Designing a minibinder against an Hpt domain

The target, an Hpt domain-containing protein from Enterobacteriaceae: GTPEEGGKAKALLDIPMLEQCIGLVGPKVSTNGLAVFEKMMPGYLSVLDSNLTARDKKGVVEEGHKSKGAAGSVGLRHLQELGQQRQSPDLPAWEDNVAVWTEEMKKEWQHESAVLIGLLPNVEPILARFDGGV

The starting design, an 82-residue minibinder: DGGDVIEIVEMSNDDYSVEIVVRRDGDVLNVRVRIVSNADPDDEEKAFSHKATFYGQGDVDAAVELLSQMLNVSVKRIFIDN

Backbone model:
């Protein structure tokens, strides 16, 4: 088993969603999904960064939806949560933190994608691999 | 309340059928994704169902683009006027 790894993976990854999706389509198709995610993210983040530099609040929120939607579609929970925080520009914390949340996503997305890619050859069963950490 | 359906996305190839139903509930979009294997009709346990809360069309557009390329499926998007 992998008892202690389960806590870390659950923080980064949507394990129930991933187990079901990978069980249906297999690790090969799932790896292709992450390759597509990796092709999409640089463009989304580049436009987002331009909107932040221009102080275009509406553009930041709109472009933030794209990176969040892509991350959620491949089960990258932590990245999805970072995108969620950027979607509420009316909250007091948004003005102080939108750049920080965006910078964190820019710093972490490749690493977190690679963590999931590395697990795919040994995905079966992903949930059993990580349940031991609870 | 799950809100009014504003979009249905159908995707398919020989191996998979995908349905995404998008409902608008005020400021949020409630989205259901369902994927089934066309090659294994006896194994309903392999069907994938996922619910997500999105906040804009960009969320939906990114998910559709990613899933269509991941599964190599044809996409039909049906937008519903209220």

The site is a helical surface of the target. The binder's first helix lies across the target's V36, F37, M40, A70, S73 and V74, with its start near H65 and K68. Beside it, the binder's sheet covers the target's M17, Q20, C21, L24 and V25.

All structures and binding outcomes here are computed predictions, not measurements. Each variant is made from the best design so far and compared with it, and every replacement is in the binder.

1. G58→L. This glycine, early in the helix, only grazes the target's H65 and K66. Predicted binding is much weaker, and the glycine stays. The variant cannot be placed reliably on the target, perhaps because there is no room for a bulky side chain here.

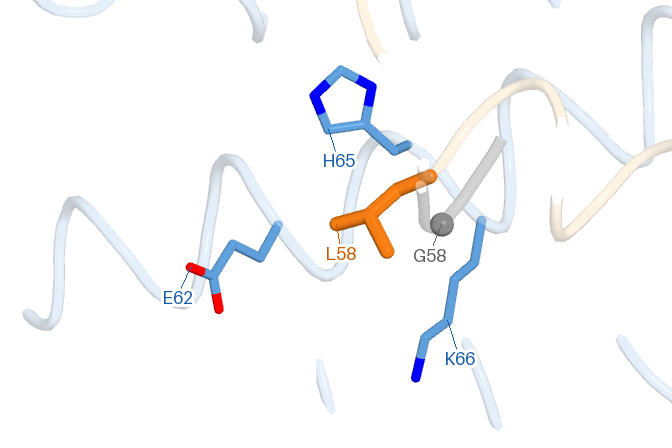
G58→L near the target's E62, H65 and K66, with the old side chain in gray, the new one in orange and target residues in blue. Here and below, any dashes link polar atoms that lie close in one sampled model; the description keeps to bonds found in a majority of the models.

2. Y16→W + S49→L. Y16, on strand 2, rests against the target's V25, and S49, on strand 4, brushes its Q20. Predicted binding is stronger, and both replacements are carried forward. The larger tryptophan ring covers the target's L24 as well as V25, while the backbone hydrogen bond to Q20 passes from the binder's A47 to L49. Extra nonpolar burial is a plausible reason, though either replacement could be responsible.

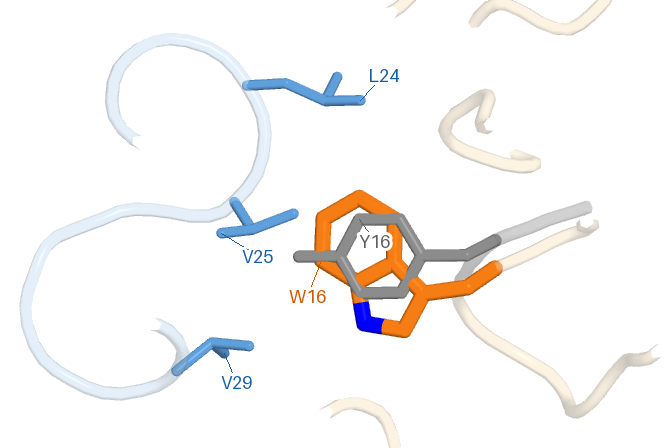
Y16→W beside the target's L24, V25 and V29.

3. F48→L + E65→Y. F48, on strand 4, sits against the target's M17, Q20 and C21. E65, in the helix, touches the target's M40 and hydrogen-bonds to its Y44. The variant is predicted to bind far more weakly and is dropped. Leucine shifts from M17 and C21 toward L24, tyrosine keeps only the M40 contact, and the binder's L49 loses its bond to Q20. Any of these losses could contribute.

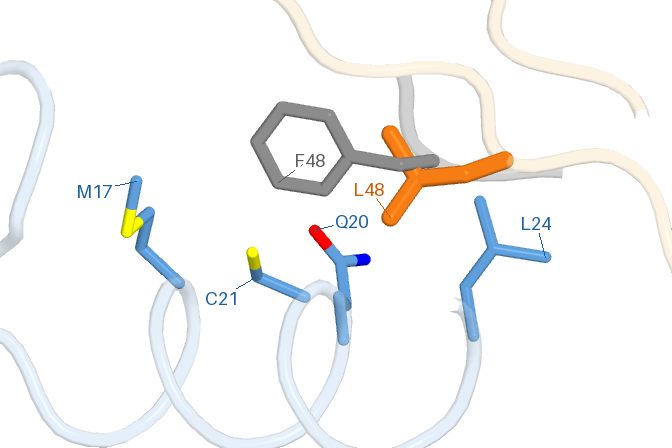
F48→L among the target's M17, Q20, C21 and L24.

4. W16→R + M70→I. W16 covers the target's L24 and V25. M70, in the helix, lies on the target's V29 and G33, its backbone bonded to N32. This pair underperforms badly in silico and is discarded. No dependable complex emerges. A charge on a nonpolar patch and a β-branched residue in a helix are both plausible culprits.

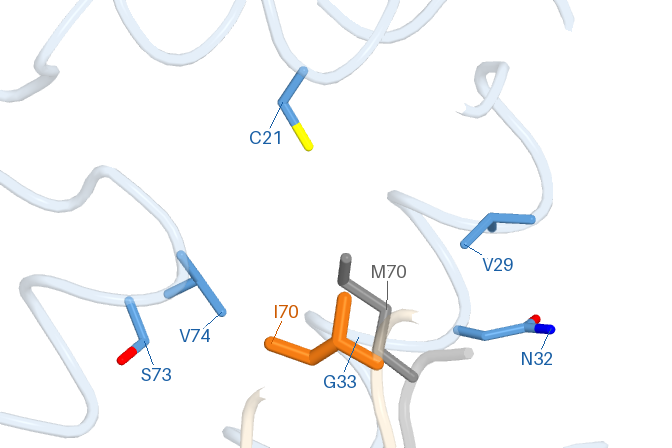
M70→I with the target's V29, N32, G33 and neighbors.

5. S37→T. The serine, on strand 3, makes only glancing contact with the target's L24. Predicted binding is reduced, so serine remains. Threonine touches L24 just as lightly, but the binder's L49 loses its bond to Q20, so the added methyl may disturb the sheet indirectly.

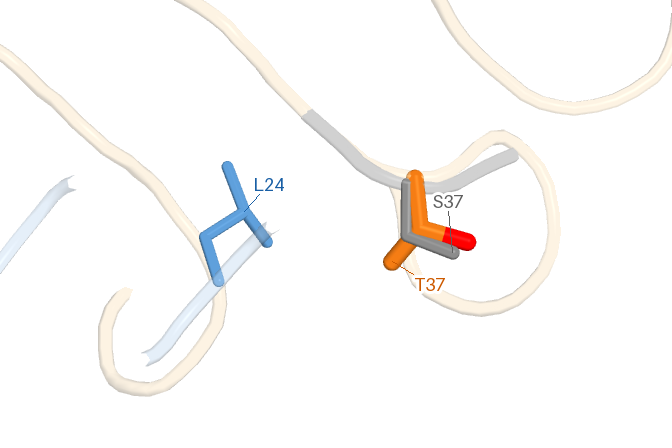
S37→T near the target's L24.

6. Q69→E. This helix glutamine leans on the target's V36 and bonds to N32 through its backbone. Predicted binding is essentially unchanged, and the replacement is not kept. Glutamate preserves both contacts and adds a salt bridge to the target's K39, while the binder's Y55 gains a hydrogen bond to the target's Q84. The charge pair may barely repay the cost of shedding water.

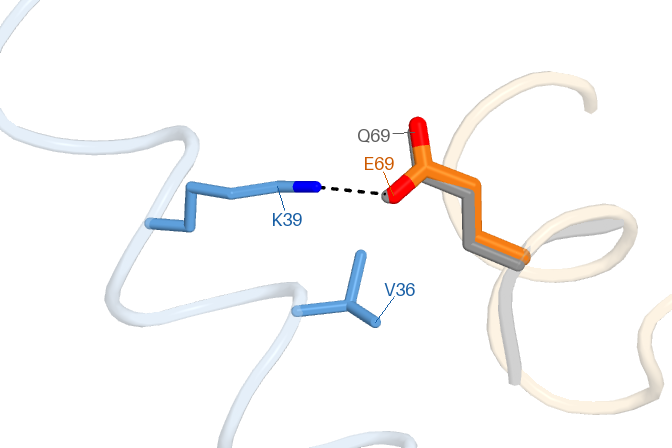
Q69→E beside the target's V36 and K39.

7. W16→F + A63→Q. W16 lies over the target's L24 and V25, and A63, in the helix, skims its S73. The combination is predicted to be harmful and is set aside. Both new residues keep much the same contacts. Elsewhere, the binder's A47 regains its bond to Q20 and its H50 leaves the target's M17. A smaller ring may bury less surface, but the glutamine could equally be at fault.

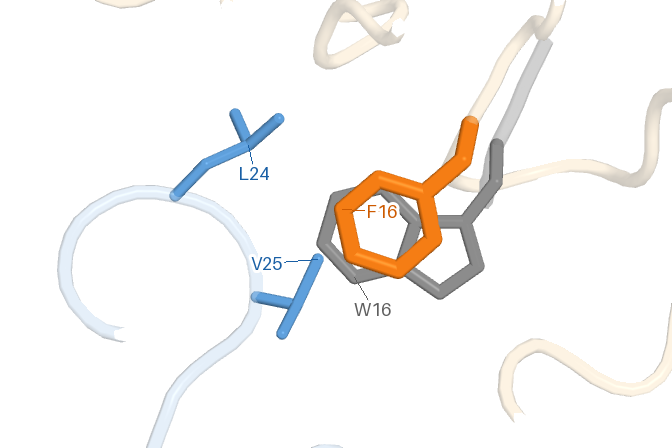
W16→F against the target's L24 and V25.

8. F48→L + G58→S. F48 contacts the target's M17, Q20 and C21, while G58 sits just off its H65 and K66. Predicted binding is much weaker, and neither replacement is retained. Serine hydrogen-bonds to the target's E62, but leucine again loses M17. The binder's H50 also leaves M17, its L49 loses the Q20 bond, and its Y55 trades the target's Q84 for H65. One new polar contact apparently cannot offset this loosening.

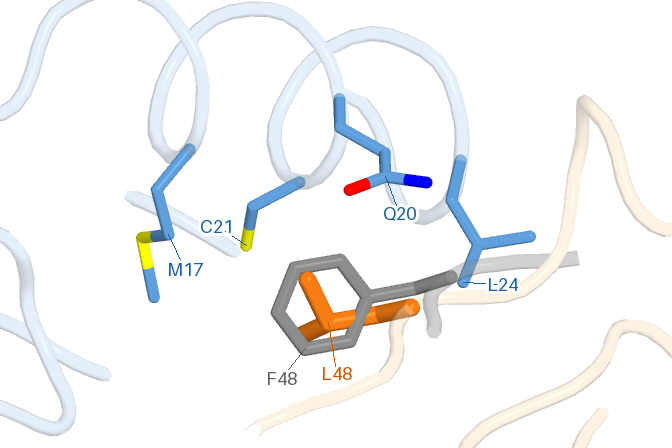
F48→L with the target's M17, Q20, C21 and L24.

9. E65→P. The glutamate touches the target's M40 and bonds to its Y44. The variant underperforms in silico, so glutamate stays. Proline still meets M40, and the binder's D59 moves against the target's K68, but the Y44 bond is gone. Lacking a backbone NH, proline probably also strains the helix.

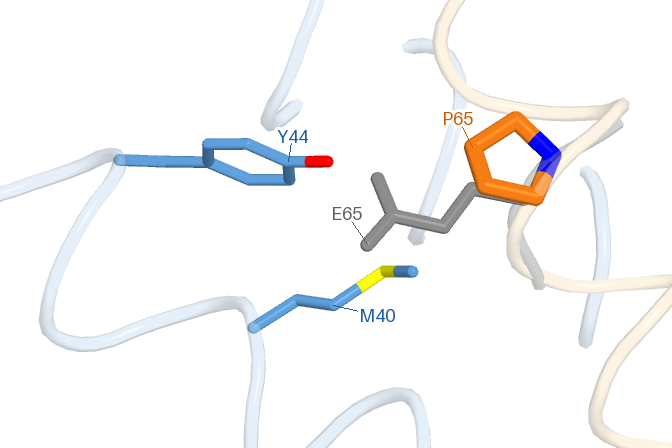
E65→P beside the target's M40 and Y44.

10. F48→N + L66→A. F48 lies on the target's M17, Q20 and C21, and L66, in the helix, nestles among its F37, M40, A70, S73 and V74. Predicted binding is greatly reduced, and the variant is dropped. Its position on the target is uncertain, probably because nonpolar bulk has been removed from sheet and helix at once.

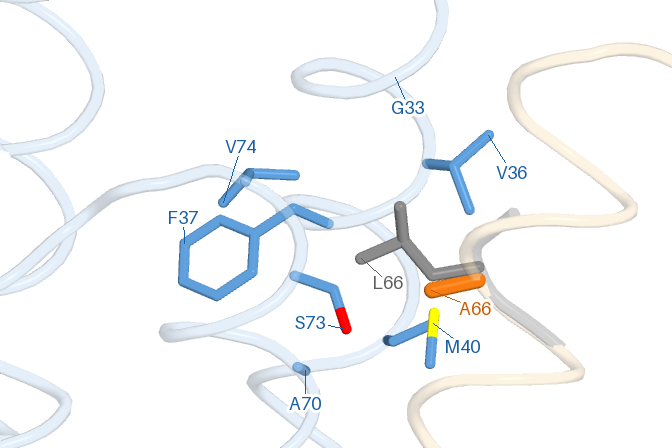
L66→A, overlaid on the earlier design's pose, among the target's F37, M40, A70, S73 and V74.

11. F48→K + A62→E. F48 meets the target's M17, Q20 and C21, while A62, in the helix, fits against its Y44, K66, G69 and A70. The pair is predicted to be very harmful and is not kept. No convincing binding mode is found. Each replacement puts a long, charged side chain into a closely packed spot, and either might suffice.

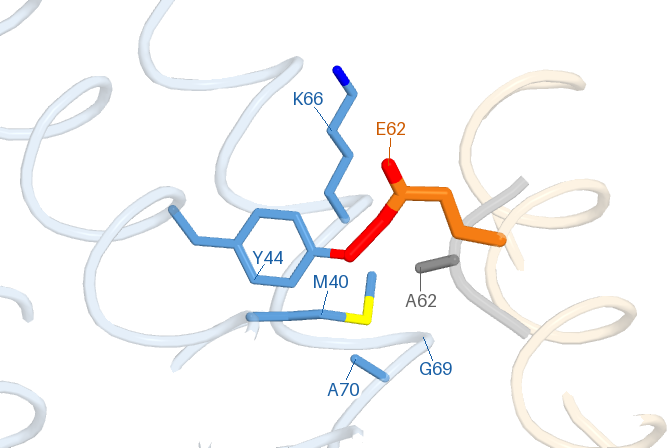
A62→E near the target's Y44, K66, G69 and A70.

12. G56→A + Q69→N. G56, in the loop before the helix, grazes the target's H65, and Q69 contacts its N32 and V36. This variant is predicted to bind much more weakly and is discarded. With no reliable complex to inspect, the cause is open: the loop may need glycine's flexibility, or asparagine may suit the helix poorly.

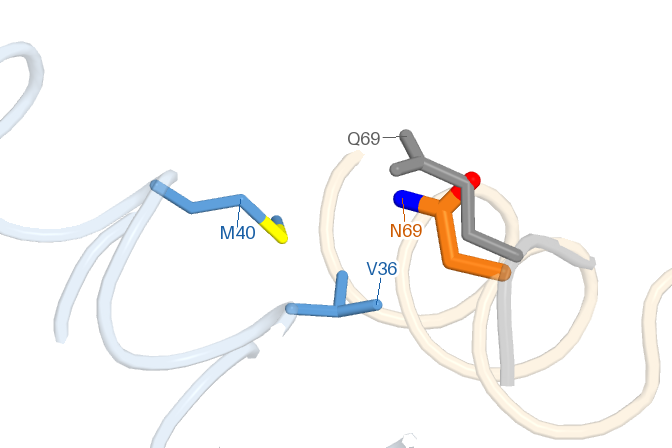
Q69→N, overlaid on the earlier design's pose, near the target's V36 and M40.

13. L66→V. The leucine reaches the target's F37, M40, A70, S73 and V74. Predicted binding is weaker, and leucine is retained. Valine falls short of F37 and V74, and the binder's A62 loses touch with the target's Y44. Being nonpolar seems insufficient here without the length to fill the hollow.

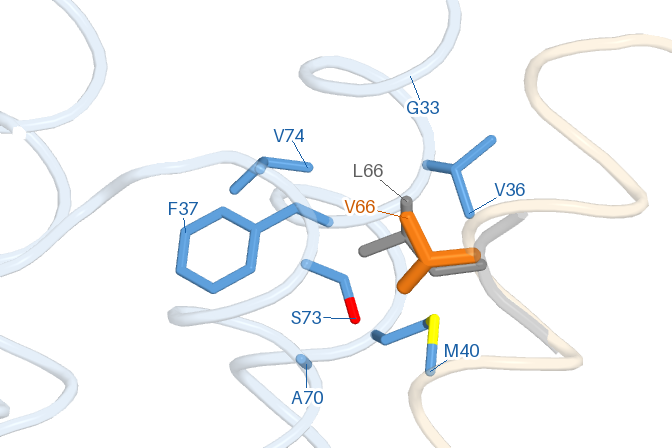
L66→V among the target's F37, M40, A70, S73 and V74.

14. K46→R. This loop lysine makes only passing contact with the target's L24. The replacement is predicted to be harmless, but without a gain it is not adopted. Arginine is equally peripheral and keeps the same charge, which likely explains the indifference.

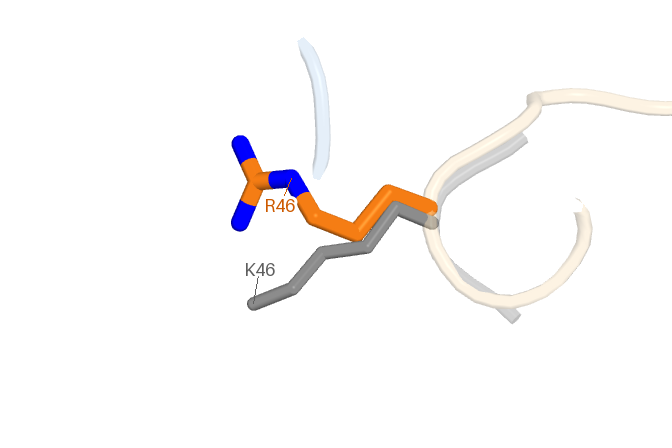
K46→R, with no target residue close enough to be drawn.

15. A63→L + Q69→K. A63 skims the target's S73, and Q69 touches its V36 and bonds to N32. The variant underperforms by a wide margin in silico and is set aside. Local contacts persist, and the bond to the target's Q20 shifts from the binder's L49 back to A47, which hardly explains so large a drop. Repulsion between the new lysine and the target's K39 is possible, as is crowding by leucine.

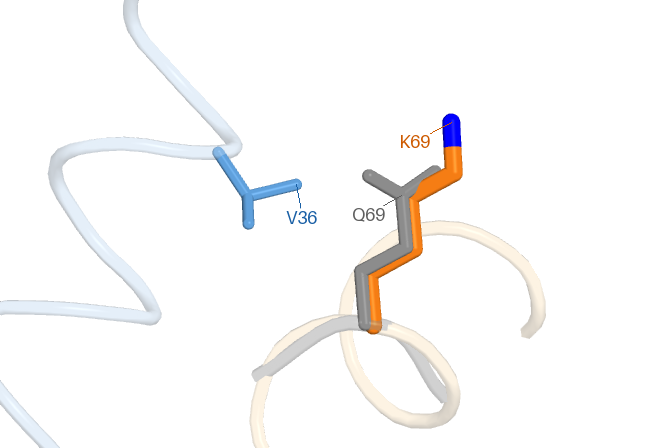
Q69→K beside the target's V36.

16. L67→Y. This helix leucine has no consistent contact with the target. The variant is predicted to bind more tightly and becomes the best design so far. Tyrosine lies against the target's S73 and hydrogen-bonds to its backbone, and the binder's Y55 gains a bond to the target's Q84. The longer, hydroxyl-tipped side chain probably brings an idle position into the interface.

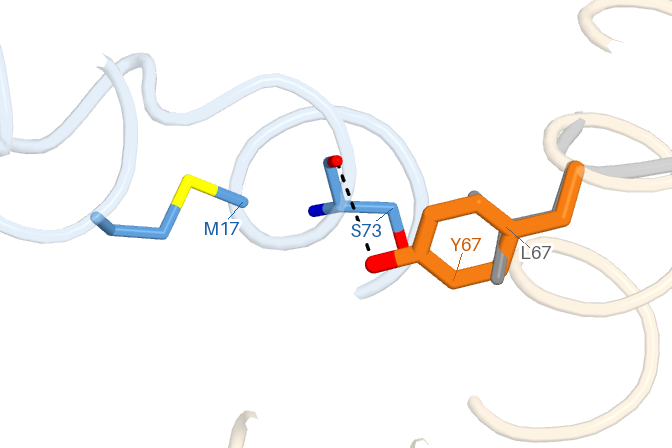
L67→Y near the target's M17 and S73.

17. T53→V. The threonine, on strand 4, bonds through its backbone to the target's K68. Predicted binding is about the same, so threonine stays. The similarly shaped valine only brushes K68, suggesting that this bond contributes little.

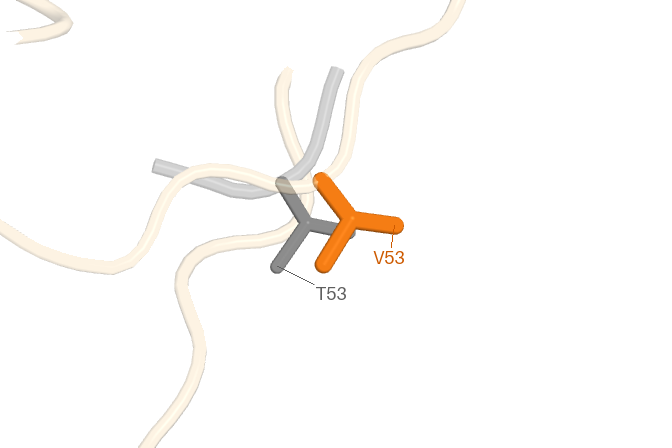
T53→V, with no target residue near enough to be shown.

18. F48→R. The ring rests on the target's M17, Q20 and C21. Predicted binding is reduced, and phenylalanine remains. Arginine keeps only Q20, the binder's L49 loses its Q20 bond, and its Y55 loses the Q84 bond and Q87 contact with the target. As a lone replacement, this is the clearest sign that the sulfur-containing M17 and C21 prefer an aromatic partner to a charged one.

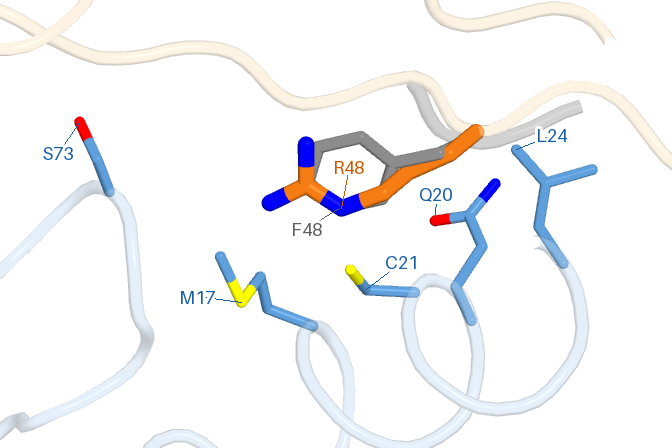
F48→R among the target's M17, Q20, C21, L24 and S73.

19. D59→E. The aspartate, early in the helix, forms a salt bridge with the target's K68, touches H65 and G69, and hydrogen-bonds to H65 and the G69 backbone. The variant outperforms in silico and is carried forward. Glutamate keeps the salt bridge, lies along H65, K68 and G69, and bonds to the target's Q87. The extra methylene's reach seems to outweigh losing the aspartate's hydrogen bonds and the bond from the binder's Y55 to Q84.

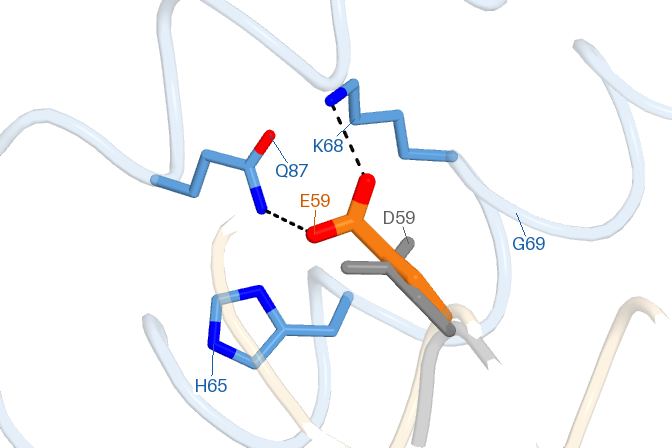
D59→E with the target's H65, K68, G69 and Q87.

The best design overall carries Y16→W + S49→L + L67→Y + D59→E. It has a confidently modelled interface and is predicted to bind much more tightly than the starting design.

Its sequence: DGGDVIEIVEMSNDDWSVEIVVRRDGDVLNVRVRIVSNADPDDEEKAFLHKATFYGQGEVDAAVELYSQMLNVSVKRIFIDN

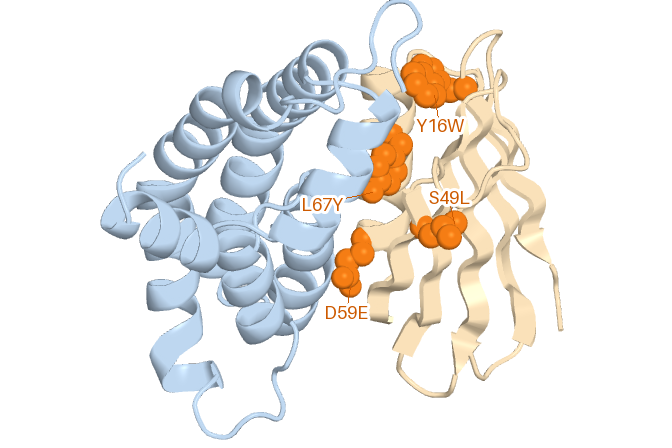
The final complex, with the target in pale blue, the binder in pale orange and side chains that differ from the start as orange spheres.

The predictions favor a nonpolar center with polar contacts at the rim. On the binder's helix, that means leucine at 66 to reach the target's F37 and V74, tyrosine at 67 against S73, and glutamate at 59 to span K68 and Q87. On the sheet, it means phenylalanine at 48 over the target's M17 and C21. Tryptophan at 16, covering the target's L24 and V25, and leucine at 49 are favored as a pair. The binder's A62 and M70 also fit closely and seem worth keeping, though neither was changed alone.

The predictions argue against bulk at binder position 58, a shorter side chain at 66, charge at 48, proline at 65 and threonine at 37. Conservative replacements at 46 and 53, or glutamate at 69, make little difference, so a new salt bridge does not by itself mean stronger predicted binding.